Student: What is the target, and where does the binder sit?

Tutor: It is Sm protein F from Vairimorpha, possibly just one domain of it. The binder, an antibody Fv, sits on a face made mostly of strands. All structures and binding effects here are computed, not measured.

Student: Here are the sequences, numbered sequentially along each chain rather than by an antibody scheme.

Target: MNTVQTENPKQFLNRLINKKIRIFLKWGQYYEGVLIEFDKYFNFVLSECKEYDNEFINEMGSIFIRCNNVKTVQEILDL

Starting design: VH: EVQLQQSGAELVKAGASVKLSCPASGLSSTVYLWHWVKQRPEQGLEWIGRILPIFDRAKFDPKFQGKATITADTSSNTAYLQLSSLTSEDTAVYYCARSENTAITYWGQGTTLTVSS VL: DIQMTQSSSSFSVSLGDRVTITCKATEDVSDFVAWYQQKPGSAPRLLISGKSKLATGVPSRFSGSGSGKDYTLSITSLQTEDVATYYCQQFYGSPLTFGGGTKLEIK

Which residues meet?

Tutor: In CDR-H2, VH Phe55 lies against the target's Glu37, Phe38, Asp39, Asn43, Phe44, Val45 and Phe64, while VH Arg50, Arg57 and Lys59 form salt bridges with Glu37. CDR-H3 reaches target Glu48 and Ser62, and VL meets Asn18, Lys19 and Val34.

Student: With VH p.Arg57Ile, does the candidate hold the target as well as before?

Tutor: Yes, and even better, by prediction. Arginine's salt bridge to target Glu37 and hydrogen bond to the Phe38 backbone go, but isoleucine still rests on Glu37, and VH Arg50 gains a hydrogen bond to the target's Ile36 backbone. With other positive charges nearby, nonpolar packing may be more useful here. This becomes the running best.

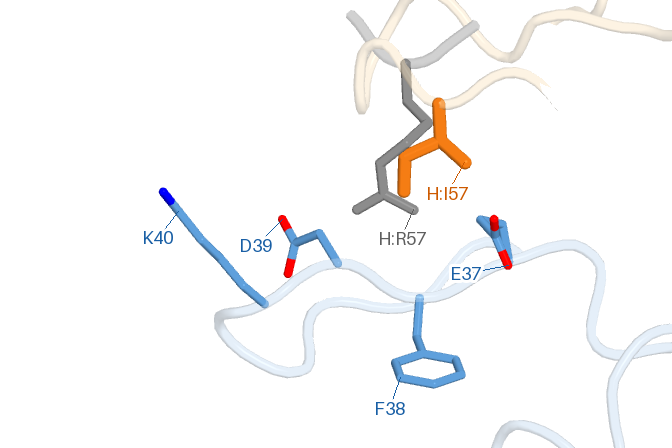
VH p.Arg57Ile beside target Glu37, Phe38 and Asp39, with the old side chain gray, the new one orange and target residues blue. These views use one predicted model apiece and draw its polar contacts as dashes; a bond that most other predictions lack is treated as absent in the text.

Student: Do VH p.Arg50Tyr and VL p.Ser94Pro together favour binding or disfavour it?

Tutor: The prediction disfavours them. Tyr50 loses arginine's hydrogen bond to target Ile36 and only grazes Glu37, while Pro94 gives up a faint touch on Asn18. VH Asn101 also loses its bonds to target Glu48 and Ser62. Either change could be responsible, and neither is kept.

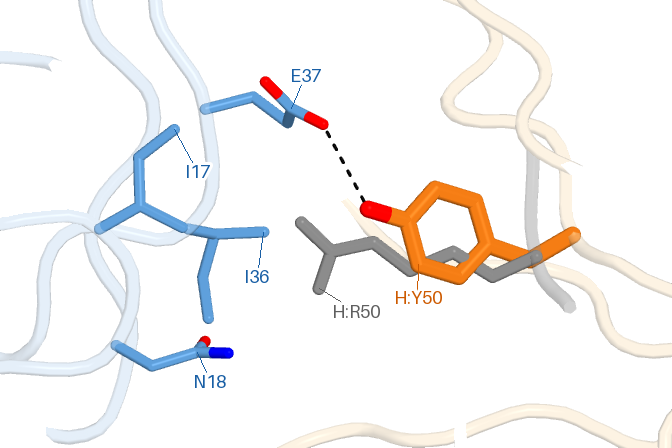
VH p.Arg50Tyr with target Asn18, Ile36 and Glu37.

Student: Does VL p.Ser30His gain or lose affinity?

Tutor: Neither, as modelled. Serine brushes target Lys20 and Asp78, and histidine only Asp78. Such marginal contacts probably contribute little, and the running best stands.

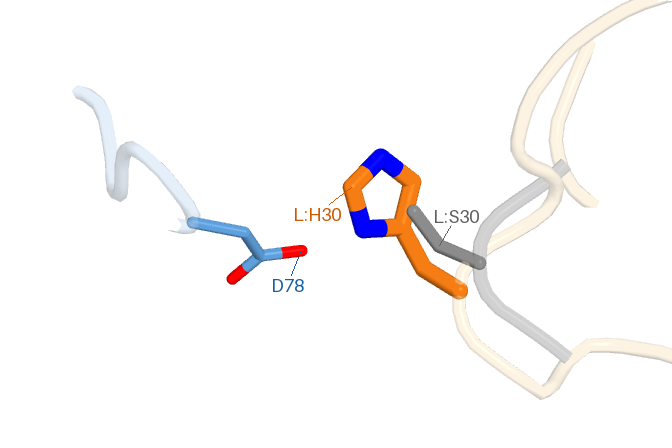
VL p.Ser30His near target Asp78.

Student: Would VH p.Ile57Asn be expected to raise or lower binding?

Tutor: Lower it, most likely. Asparagine replaces the packing on target Glu37 with a hydrogen bond. Arginine also offers polar bonds and trails isoleucine, so nonpolar contact seems worth more here, perhaps because polar groups pay to shed water. Ile57 stays.

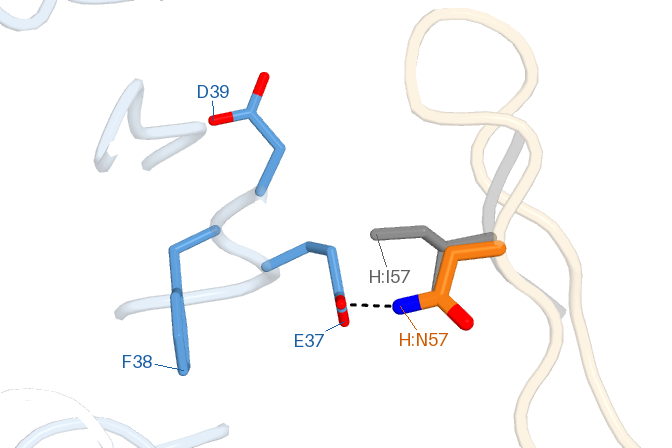
VH p.Ile57Asn with target Glu37, Phe38 and Asp39.

Student: Does VL p.Ser30Asn leave binding unchanged?

Tutor: Yes, essentially, in the prediction. Serine's faint contacts with target Lys20 and Asp78 vanish and asparagine finds no lasting replacement, again suggesting a peripheral position. The change is not kept.

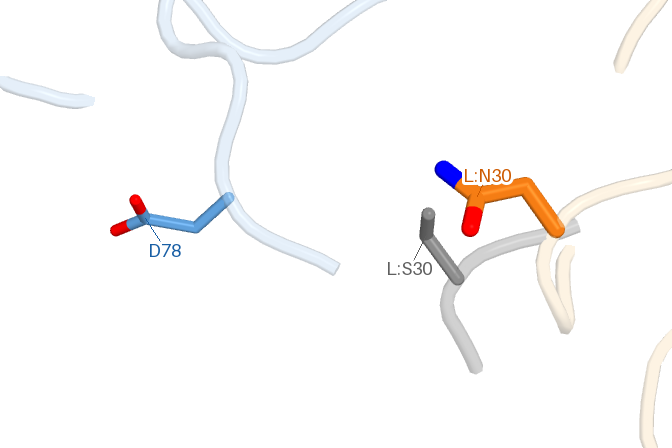
VL p.Ser30Asn near target Asp78.

Student: With VH p.Ile54Tyr and VL p.Phe91Gln, does the candidate hold on as well?

Tutor: No, it is predicted to hold less well. Tyr54 leans on target Phe64 as isoleucine does, and VL 91 has no stable contact either way. Elsewhere, VH Asn101 leaves target Gly61 and VL Phe32 leaves Lys20. The loops may shift, but the cause is not isolated. Both changes are dropped.

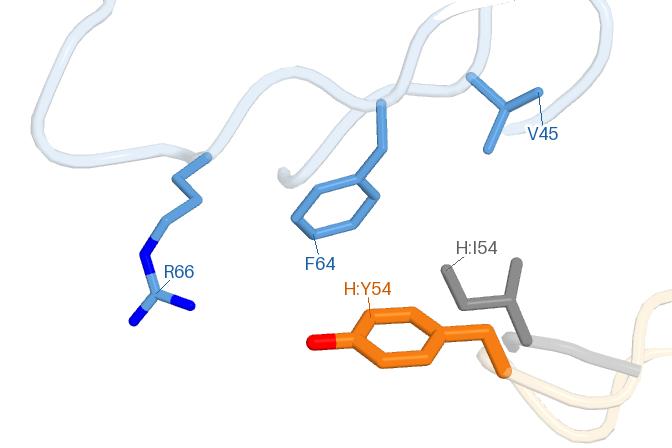
VH p.Ile54Tyr with target Val45, Phe64 and Arg66.

Student: Does VL p.Tyr92Trp favour or disfavour binding?

Tutor: Neither, the prediction suggests. Both rings lie against target Lys19, whose long carbon chain suits an aromatic face. The larger ring seems to add nothing, so tyrosine remains.

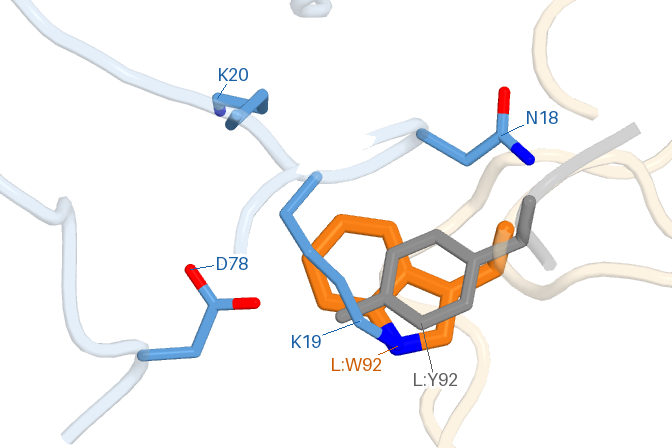
VL p.Tyr92Trp with target Asn18, Lys19, Lys20 and Asp78.

Student: Is affinity gained or lost with VH p.Ala103Tyr?

Tutor: It gains predicted affinity. Alanine makes no lasting contact, and tyrosine just grazes target Glu48. Its neighbour VH Thr102 gains a hydrogen bond to target Ser47, though VL Phe32 leaves Lys20. The benefit may be indirect, with the ring helping to position CDR-H3. This is the new running best.

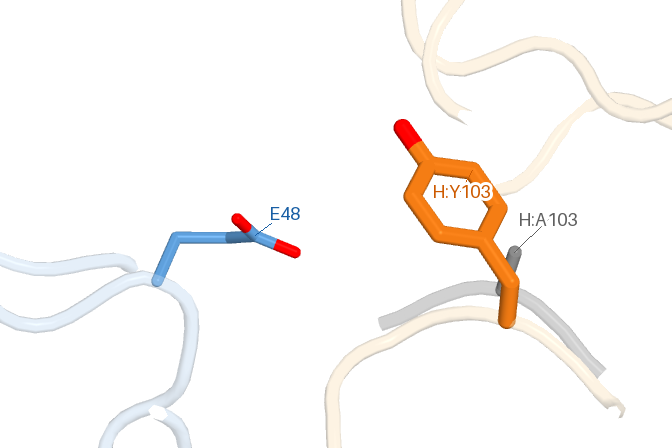
VH p.Ala103Tyr near target Glu48.

Student: Should VH p.Phe55Leu with VL p.Ser30His raise or lower binding?

Tutor: Raise it, by prediction, and both carry forward. Leucine keeps phenylalanine's contacts with target Glu37, Phe38, Asp39, Val45 and Phe64, but not Asn43 or Phe44. VL 30 stays clear of the target. Since histidine alone is neutral in the earlier candidate, a better fit for leucine is plausible, though not isolated.

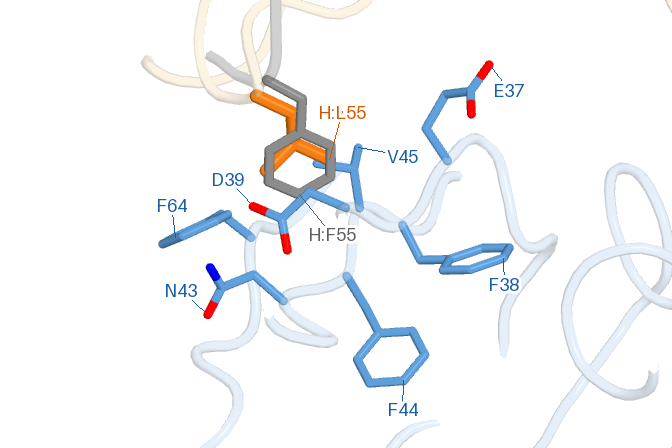
VH p.Phe55Leu with target Glu37, Phe38, Val45 and Phe64.

Student: Do VH p.Leu55Ile, p.Ile57Tyr, p.Glu100Leu and p.Asn101Ser leave binding unchanged?

Tutor: No, predicted binding falls sharply, and no reliable bound arrangement emerges. The changes disturb two regions at once: CDR-H2 packing around target Glu37, and CDR-H3 hydrogen bonds to Glu48 and Ser62. No single change can be blamed, and all are discarded.

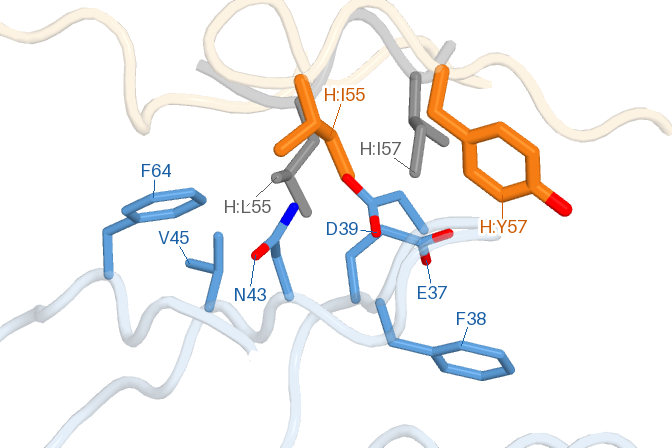
VH p.Leu55Ile and p.Ile57Tyr with target Glu37, Asp39, Val45 and Phe64.

Student: Does the VH p.Leu55Tyr candidate hold on as well as the running best?

Tutor: No, far less well in the prediction, with no trustworthy placement on the target. Leucine nestles by target Val45 and Phe64, where phenylalanine also fits, so a ring alone is unlikely to be the trouble. Tyrosine's hydroxyl may be crowded or buried without a partner. Leucine stays.

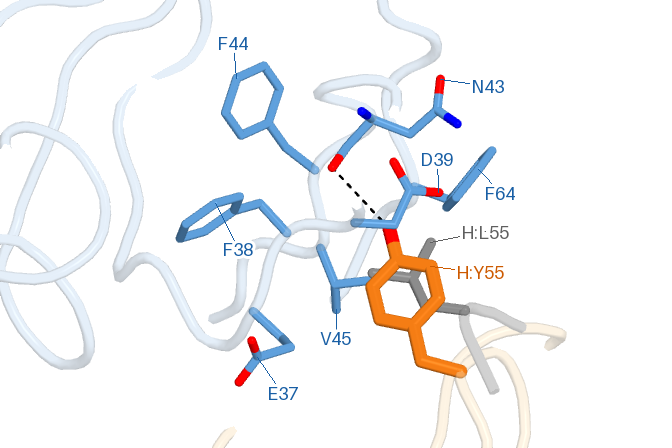
VH p.Leu55Tyr with target Asp39, Asn43, Val45 and Phe64.

Student: Do VH p.Tyr32Leu, p.Leu55Met and p.Ser99Asp, with VL p.Ser94Leu, favour or disfavour binding?

Tutor: They favour it, as modelled, and all enter the running best. Flexible Met55 adds target Asn43 and Phe44 to leucine's contacts. VL Leu94 trades serine's brush with Asn18 for packing on Ile17, a natural nonpolar pairing. VH Leu32 newly grazes Ser62, and position 99 still makes no stable contact.

Elsewhere, VH Leu33 settles on target Ile36, and VH Arg50 exchanges its Glu37 salt bridge for hydrogen bonds to Asn18 and the Ile36 backbone. VH Val31 leaves target Ile63, and VH Glu100 loses its bond to Ser62. The credit belongs to the group.

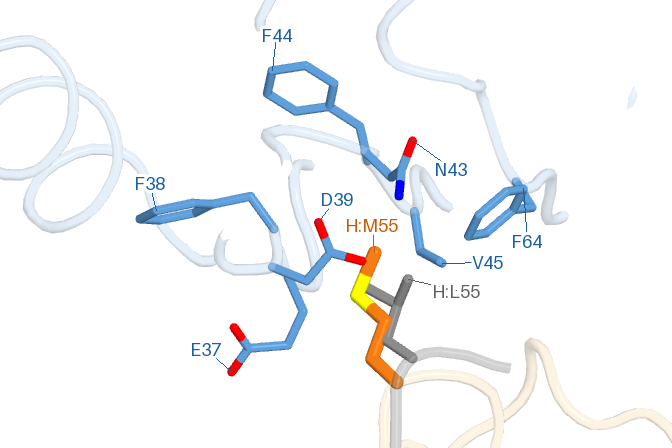
VH p.Leu55Met with target Asn43, Phe44, Val45 and Phe64.

Student: Do VH p.Met55Leu and VL p.Leu96Ser gain or lose affinity?

Tutor: Neither, by prediction. Leu55 gives up target Asn43 and Phe44, and Ser96 loses a faint touch on Asn18. VL Phe91 and Leu94 let go of target Asn18 and Ile17, while VH Arg50 regains its Glu37 salt bridge. These shifts may offset each other, and the running best is retained.

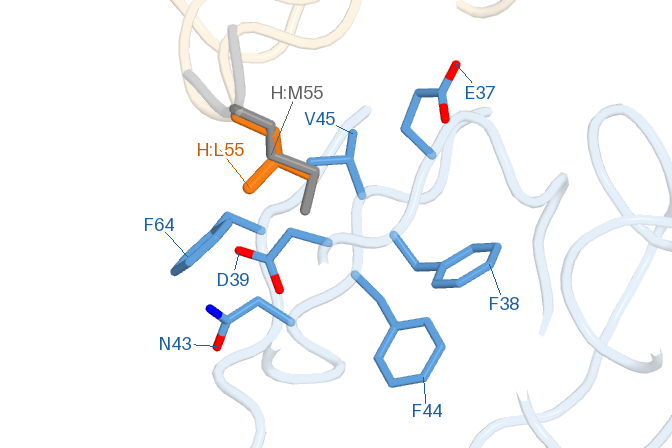
VH p.Met55Leu with target Glu37, Asn43, Phe44 and Val45.

Student: Would VH p.Asn101Gln with VL p.Leu94Gln raise or lower binding?

Tutor: Neither; predicted binding stays about level. The longer Gln101 keeps the packing on target Glu48, bonds to its backbone and reaches Gly61. Gln94 swaps packing on Ile17 for a hydrogen bond to Asn18. Meanwhile VH Arg50 and VL Phe91 lose their bonds to Asn18, Arg50 pairs with Glu37 again, and VH Lys59 stops packing on it. This looks like an even trade, and neither change is kept.

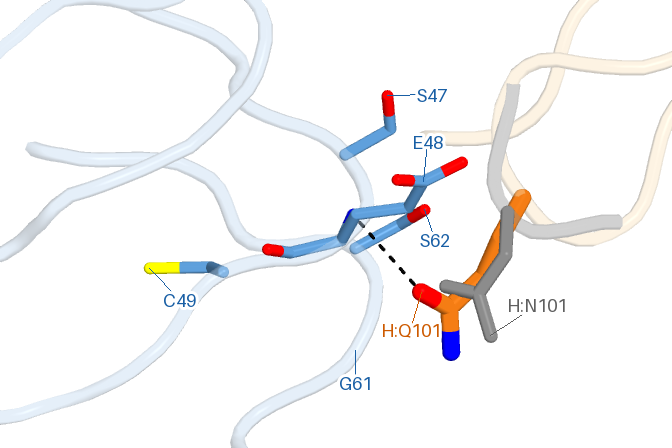
VH p.Asn101Gln with target Glu48, Gly61 and Ser62.

Student: Does VH p.Met55Leu alone leave binding unchanged?

Tutor: Yes, about unchanged, as computed. Contacts with target Asn43 and Phe44 go, and the salt bridge from VH Arg50 to Glu37 returns. Methionine stays, but its extra reach seems dispensable and probably does not explain the earlier group's gain.

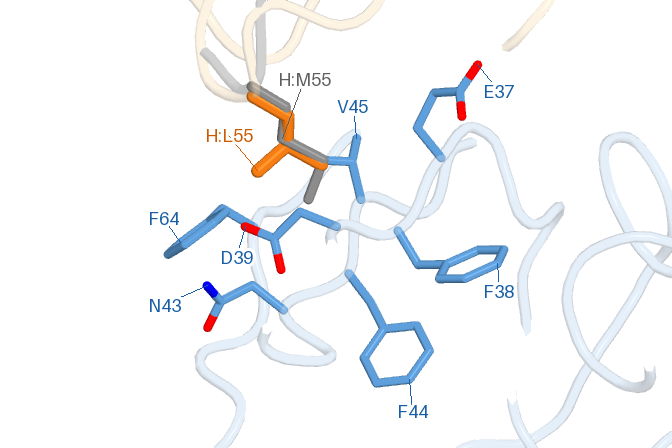
VH p.Met55Leu with target Asn43, Phe44, Val45 and Phe64.

Student: With VH p.Lys59Tyr, does the candidate hold on as well as before?

Tutor: No, less well, the prediction says. Lysine both packs on target Glu37 and pairs with its charge, whereas tyrosine makes no lasting contact. VH Thr102 also loses its hydrogen bond to target Glu48, and VL Leu94 moves from Ile17 to Asn18. The charge pair probably matters, and Lys59 stays.

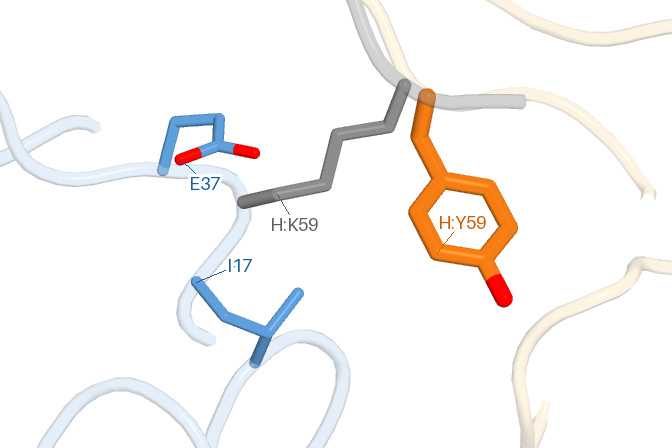
VH p.Lys59Tyr with target Ile17 and Glu37.

Student: Which design is best overall?

Tutor: The one carrying VH p.Tyr32Leu, p.Phe55Met, p.Arg57Ile, p.Ser99Asp and p.Ala103Tyr, with VL p.Ser30His and p.Ser94Leu. It is predicted to bind far better than the start, with a confidently modelled interface.

Final design: VH: EVQLQQSGAELVKAGASVKLSCPASGLSSTVLLWHWVKQRPEQGLEWIGRILPIMDIAKFDPKFQGKATITADTSSNTAYLQLSSLTSEDTAVYYCARDENTYITYWGQGTTLTVSS VL: DIQMTQSSSSFSVSLGDRVTITCKATEDVHDFVAWYQQKPGSAPRLLISGKSKLATGVPSRFSGSGSGKDYTLSITSLQTEDVATYYCQQFYGLPLTFGGGTKLEIK

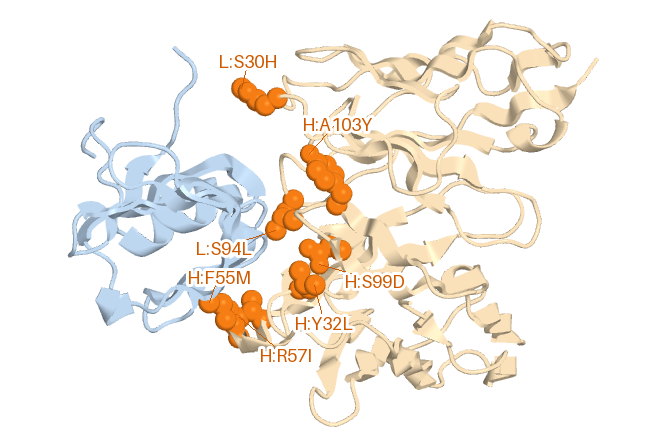
The whole final complex, with the target pale blue, the binder pale orange and side chains that differ from the start as orange spheres.

Student: So what does this target want from a binder?

Tutor: The predictions favour leucine or methionine at VH 55, against target Val45 and Phe64. Around target Glu37, they favour nonpolar isoleucine at VH 57 and positive lysine at VH 59. The best design also keeps VH Arg50 bonding to target Asn18 and Ile36, and VH Thr102 bonding to Ser47 and Glu48, with tyrosine favoured beside it at VH 103. At VL 92, tyrosine or tryptophan serves against target Lys19, while VL 30 seems tolerant.

They argue against tyrosine at VH 55 or 59, and arginine or asparagine at VH 57. Tyrosine at VH 50 or 54 is suspect too, though each appears only alongside another change.